The starting design is a helical minibinder of 89 residues, modelled against a TlpA family protein disulfide reductase from Tenacibaculum maritimum.

Target sequence: MKKTLIVSILLFLSCSKPKNNFTDLNGNAVFLKEYQGKKVLLCFWATWCRTCLKEIKLLQENKEKLERNNYKVLLASNESIETITQFQKEHHIDFKFIRYEGSLADLEIHTLPTTIMYNEQNKQVQKIVGMLNLDSL

Starting binder sequence: DDEDSIVSMDEFFGYFREFLRSEGVSDRDIRRIVNHIRRLPEKDHLYLMHTYVKNNLGLSFEAFADSVKDPEARRDLRRRVRRLERLAQ

The predicted pose of the binder on its target:
Amino acid sequence: MKKTLIVSILLFLSCSKPKNNFTDLNGNAVFLKEYQGKKVLLCFWATWCRTCLKEIKLLQENKEKLERNNYKVLLASNESIETITQFQKEHHIDFKFIRYEGSLADLEIHTLPTTIMYNEQNKQVQKIVGMLNLDSL
Amino acid sequence: DDEDSIVSMDEFFGYFREFLRSEGVSDRDIRRIVNHIRRLPEKDHLYLMHTYVKNNLGLSFEAFADSVKDPEARRDLRRRVRRLERLAQ
């Protein structure tokens, strides 16, 4: 019973601040507001996900079109930083790799690949389950 | 999680490894996928198993459920598969 007061205080603080679950490969927090003014493709993937790898290669092949259309691609995996870094070393991908440290189910992500799209004002405008269609970008 | 379940998630990982071996997945690849999934919150486990079976093996997740030889565990896994597929629509 003596610990109940401390837990109550921490819960109030948690309710007032949203948690950031994204880090770069150096462990530094990544915030969506860093990309204000760009359309963001937040692509959830894993190194073992063959459909994800096909999508990443397709995105890489079209990187100049994506840049012309004001897209920023973020590749989010909840694998370890070491695993993501090894993939980056073995492949020639110019997009930013980040780590998601939360539950995929908490984002209502139940399969890979899944992409969350944000507009230039950091508003979520779409969630795409499965492989992206580049003709619609 | 699923309060009606009689099979633990650790037991399901055992069945998942056996299924992947039977489908010809290498021990290295099995360790890679299992180590990734196990470090995630438990609520993500079946969804990522489902992703692997469909994306990497080209099989229905029901094929995994059907591979389980223990009848009670197979029945439990089939029930979880039906629930998962309703949520993943």

All structures and effects on binding described here are computed predictions, not measurements.

The binder rests on a surface made largely of loops, using its second and third helices and the connection between them. Binder residues I33, H36, L48, T51 and Y52 surround target W48. Binder D44 hydrogen-bonds to target S103 and the backbone of L104 and A105, while farther along the third helix N55 and N56 also bond to the target backbone. Both chains have a threonine at position 51.

## Mutant 1: T51D

The predicted effect of T51D is that binding becomes much weaker. Binder T51, in the third helix, lies against target W48 and L112 and hydrogen-bonds to T111. With aspartate, the binder cannot be placed reliably, plausibly because a charge is costly to bury between nonpolar side chains.

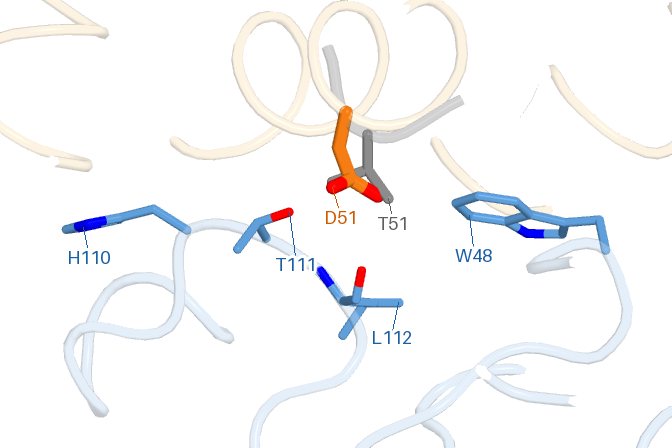
Binder T51D, laid onto the earlier design's pose near target W48, T111 and L112, with the old side chain gray, the new one orange and target residues blue. Here and below, any dashes link polar atoms that lie close in one sampled model; only those that persist from model to model count as bonds in the text.

## Mutant 2: Y52L

Y52L is predicted to underperform the starting design by a wide margin. The third-helix tyrosine rests against target W48, whereas the leucine mutant has no well-defined binding position. Hydrophobicity alone seems insufficient, and a broad aromatic ring may suit the tryptophan better.

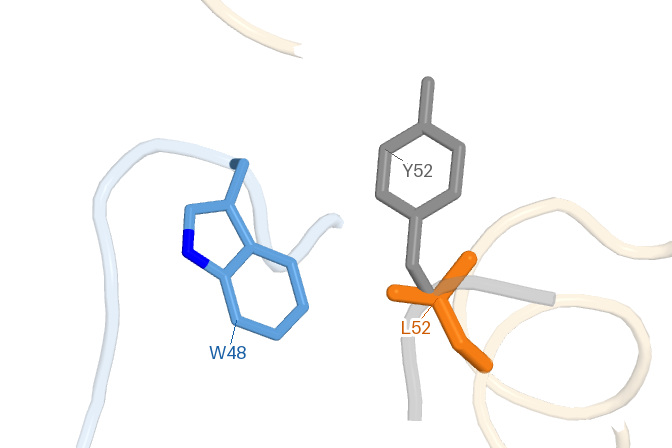
Binder Y52L beside target W48.

## Mutant 3: L40F

Computed affinity following L40F turns out far lower. Binder L40, in the connecting loop, contacts target N78, and phenylalanine leaves the docking uncertain. The larger, rigid ring may not fit the space that leucine fills.

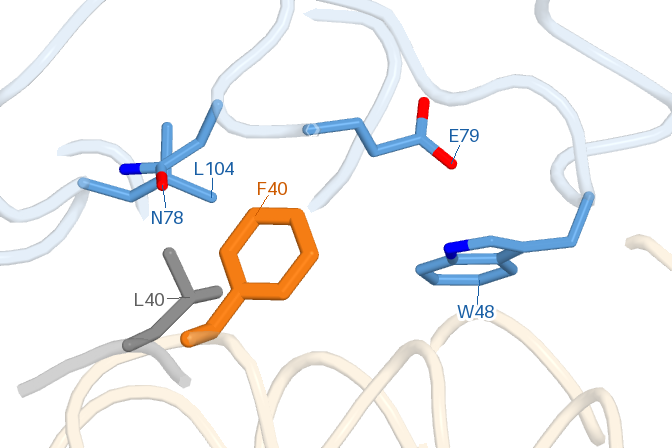
Binder L40F with target W48, N78, E79 and L104.

## Mutant 4: L40H

In mutant L40H, predicted binding is greatly diminished. The leucine contact with target N78 again gives way to an unreliable complex. A smaller, more polar ring does not work either, suggesting a preference for leucine's branched, nonpolar shape.

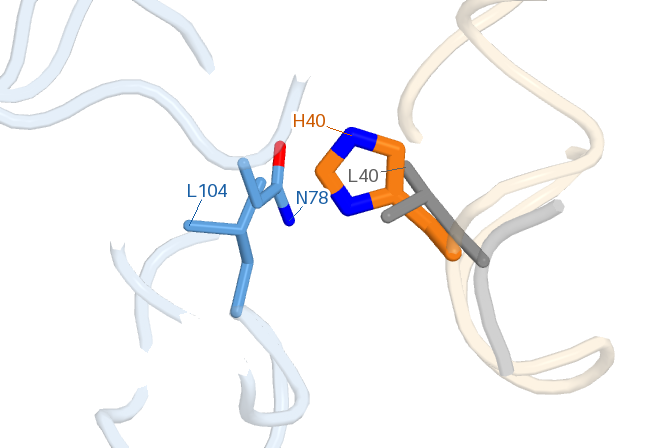
Binder L40H, laid onto the earlier design's pose, near target N78 and L104.

## Mutant 5: R32W

The R32W mutant shows reduced binding in the model. Binder R32, in the second helix, lies along target T47 and hydrogen-bonds to its side chain and backbone. Tryptophan leans on target W48 instead. Binder H36 also loses its bonds to target W48 and N78 and its contact with E79, while binder D44 gains a bond to N78. The new packing apparently fails to repay this rearrangement.

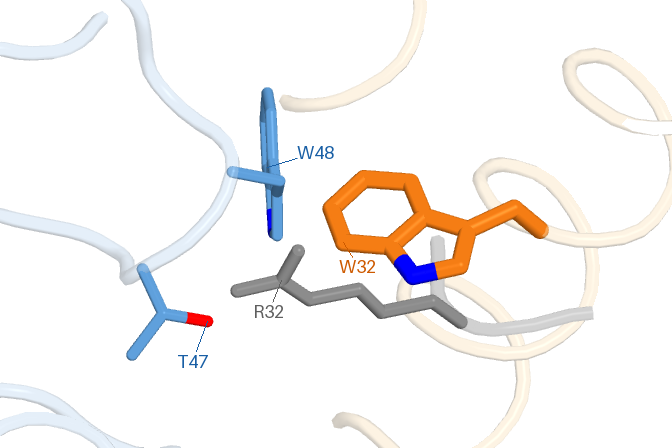
Binder R32W with target T47 and W48.

## Mutant 6: T51G

T51G is expected to make binding much weaker than in the starting design, still the best design so far. Glycine removes the side chain that meets target W48, T111 and L112, and no dependable complex emerges. Together with T51D, this suggests that the site needs threonine's combination of nonpolar surface and hydroxyl group. Glycine may also loosen the helix.

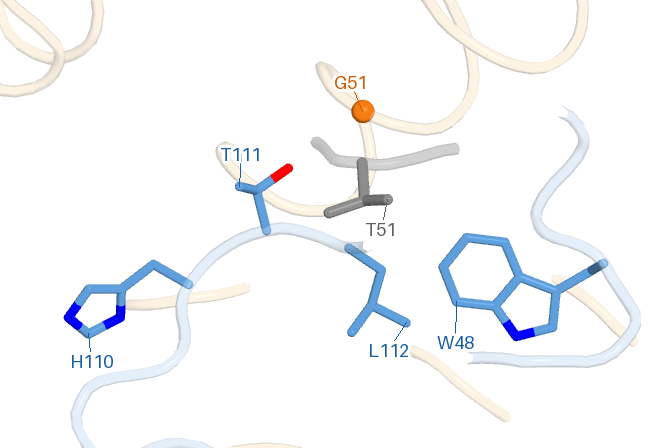
Binder T51G with target W48, H110, T111 and L112.

## Mutant 7: N55S

N55S is predicted to outperform the starting design by a large margin, and it is carried forward. In the third helix, asparagine bonds to the backbone of target L112. Serine changes partners, bonding to the backbone of target R50 and T51 and to that threonine's side chain. Binder T51 gains contact with target C49, although binder H36 loses its bond to target N78 and binder L48 parts from target L104 and L112. The shorter side chain probably lets the helix settle against the segment following target W48.

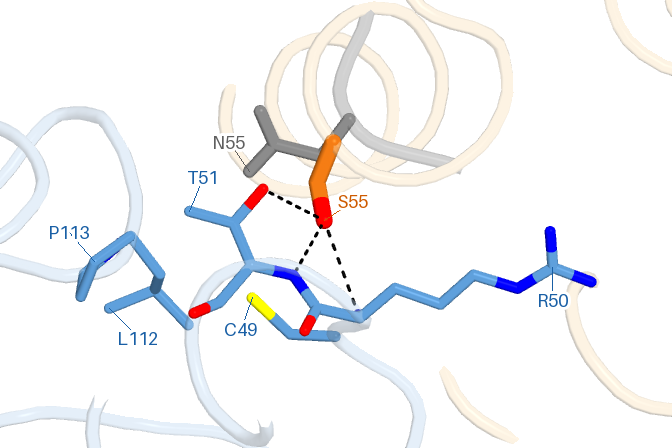
Binder N55S with target C49, R50, T51 and L112.

## Mutant 8: L48S

With L48S, modelled binding is sharply diminished relative to the N55S design. The third-helix leucine presses against target W48, which serine only grazes. Binder T51 also loses its contact with target C49 and its bonds to T111 and the L112 backbone. Leucine's bulk thus appears both to cover the tryptophan and to position the next helical turn.

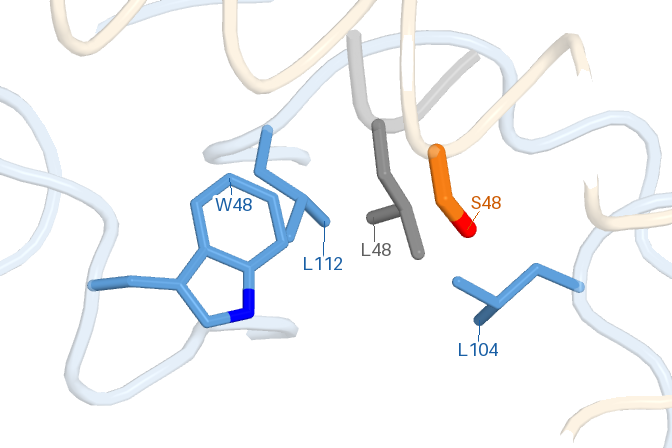
Binder L48S with target W48, L104 and L112.

## Mutant 9: L40D

The L40D mutant shows greatly reduced predicted binding. Where leucine lies against target N78, aspartate yields no trustworthy placement. The side chains are similar in size and branching, so nonpolar character probably matters here as well as shape.

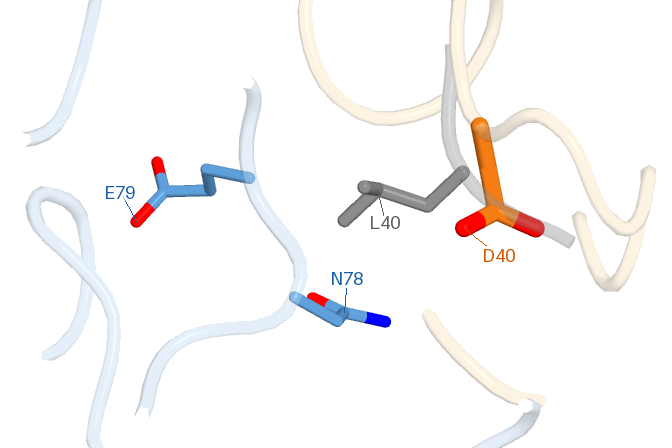
Binder L40D with target N78 and E79.

## Mutant 10: K43F

The predicted effect of K43F is much weaker binding. Early in the third helix, lysine forms a salt bridge with target D106, whereas phenylalanine lies against S103 and A105. Binder H36 regains its bond to target N78, and binder L48 its contact with target L112, but binder P41 and T51 lose touch with target S103 and C49, respectively. The bulky ring may push the binder out of the arrangement reached with N55S.

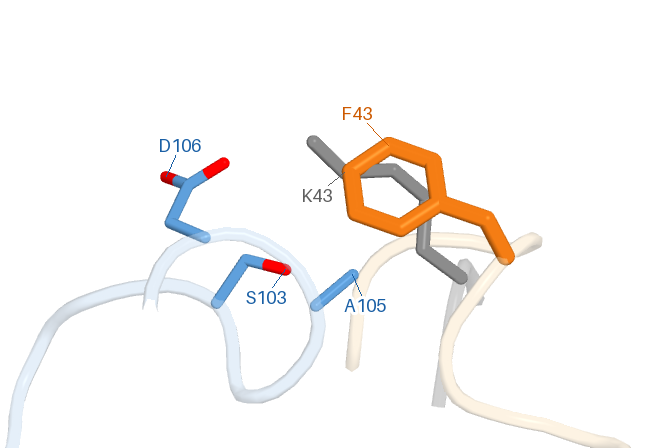
Binder K43F with target S103, A105 and D106.

## Mutant 11: Y47I

Y47I outperforms the best design so far in the prediction and is retained alongside N55S. Both tyrosine and isoleucine at this third-helix position contact target A105 and H110. The difference lies in the fifth helix, where binder L84 and A88 now reach target H110. The smaller side chain may make room for that helix while keeping its own packing.

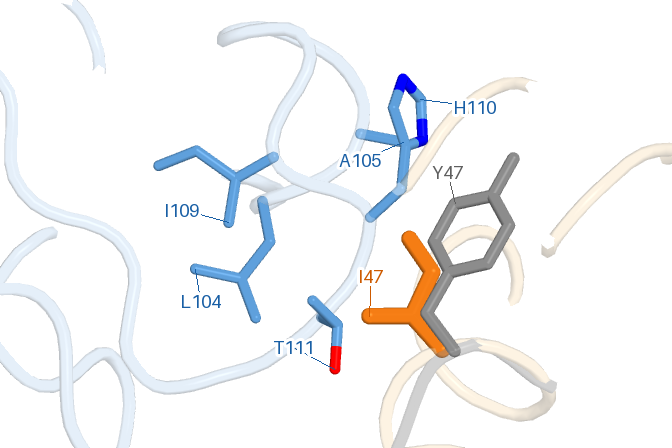
Binder Y47I with target A105, I109 and H110.

## Mutant 12: F12V and H36A

Computed affinity following F12V and H36A turns out higher, and both mutations are carried forward. Binder position 12, in the first helix, has no persistent target contact with either residue. In the second helix, H36 rests on target W48, which alanine scarcely reaches, and binder L40 gains contact with target E79. Relief of crowding or altered packing within the binder could be responsible, but the effects of the mutations cannot be separated.

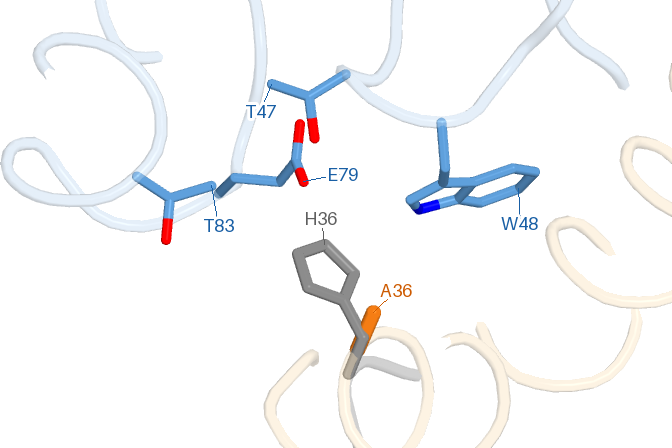
Binder H36A with target T47, W48 and E79.

## Mutant 13: K43M

In mutant K43M, predicted binding is essentially preserved, and the best design so far keeps its lysine. Methionine maintains the contact with target A105 but gives up the salt bridge to D106. That charge pair therefore seems dispensable, which points to ring shape as the likelier problem with K43F.

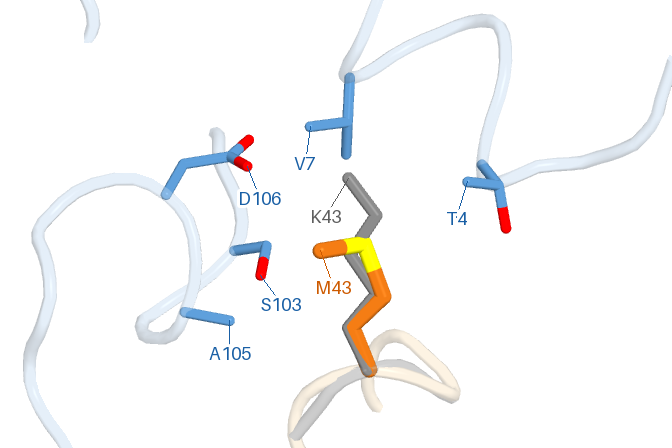
Binder K43M with target S103, A105 and D106.

## Mutant 14: Y52P

The Y52P mutant shows much reduced binding in the model. Proline still touches target W48, and binder I37 and L48 gain contacts with target W48 and L104, respectively. However, binder I33 leaves target W48, binder L40 leaves target E79, and binder T51 loses its bond to target T111. Like leucine, proline lacks the aromatic ring, and it probably distorts the third helix as well.

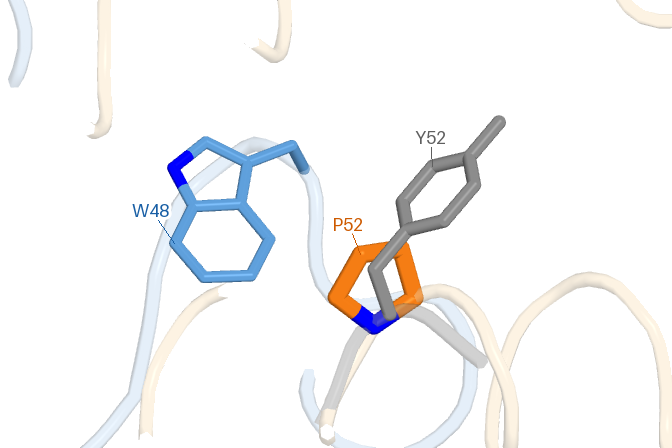
Binder Y52P beside target W48.

## Mutant 15: S55L

S55L is expected to weaken binding greatly. Serine's hydrogen bonds to target R50 and T51 are replaced by simple packing against that threonine, and binder T51 separates from target C49. Leucine's side chain cannot hydrogen-bond and, like the original asparagine, may be too large to allow a close approach.

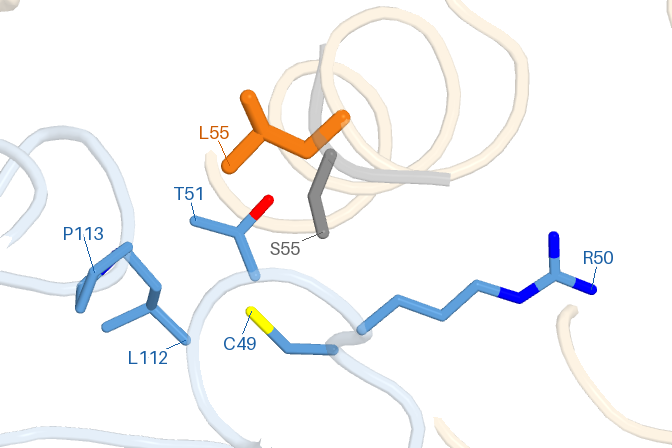
Binder S55L with target C49, R50, T51 and L112.

## Mutant 16: S22D and H45F

The combination of S22D and H45F is predicted to roughly match the best design so far and is not adopted. Neither binder position 22, in the first helix, nor 45, in the third, engages the target consistently before or after mutation, in keeping with the neutral result.

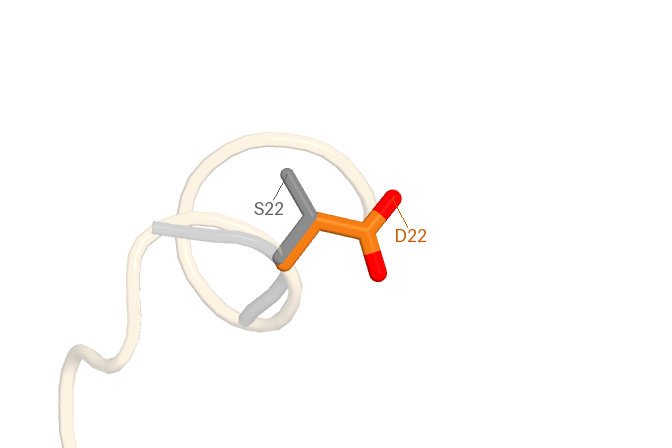
Binder S22D, with no target residue close enough to be drawn.

## The final design

The best design overall carries F12V, H36A, Y47I and N55S. It has a confidently modelled interface and is predicted to bind far better than the starting design.

Final binder sequence: DDEDSIVSMDEVFGYFREFLRSEGVSDRDIRRIVNAIRRLPEKDHLILMHTYVKSNLGLSFEAFADSVKDPEARRDLRRRVRRLERLAQ

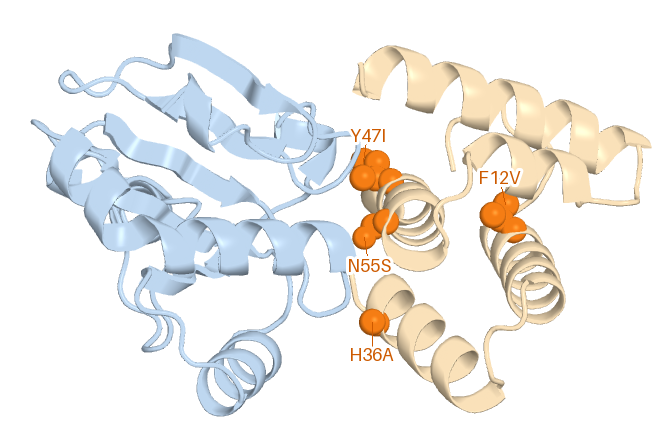
The whole final complex, with the target pale blue, the binder pale orange and side chains that differ from the start as orange spheres.

The predictions favor a binder that encloses target W48 in nonpolar side chains and hydrogen-bonds to the nearby backbone. Binder I33, L48, T51 and Y52 form the enclosure, with leucine preferred at 48, threonine at 51 and aromatic tyrosine at 52. Position 55 is best served by a small hydroxyl side chain facing target R50 and T51, and position 40 by leucine against target N78 and E79. Isoleucine is favored over tyrosine at 47, where it accompanies packing of the fifth helix against target H110. Binder D44 and N56 supply further bonds to the target backbone, although neither is varied here.

Binder position 43 accepts flexible lysine or methionine, and alanine at 36 is favorable at least in combination with V12. The modelled results argue against rings at 40 or 43, tryptophan at 32, aspartate at 40 or 51, serine at 48, glycine at 51, leucine or proline at 52, and nonpolar bulk at 55.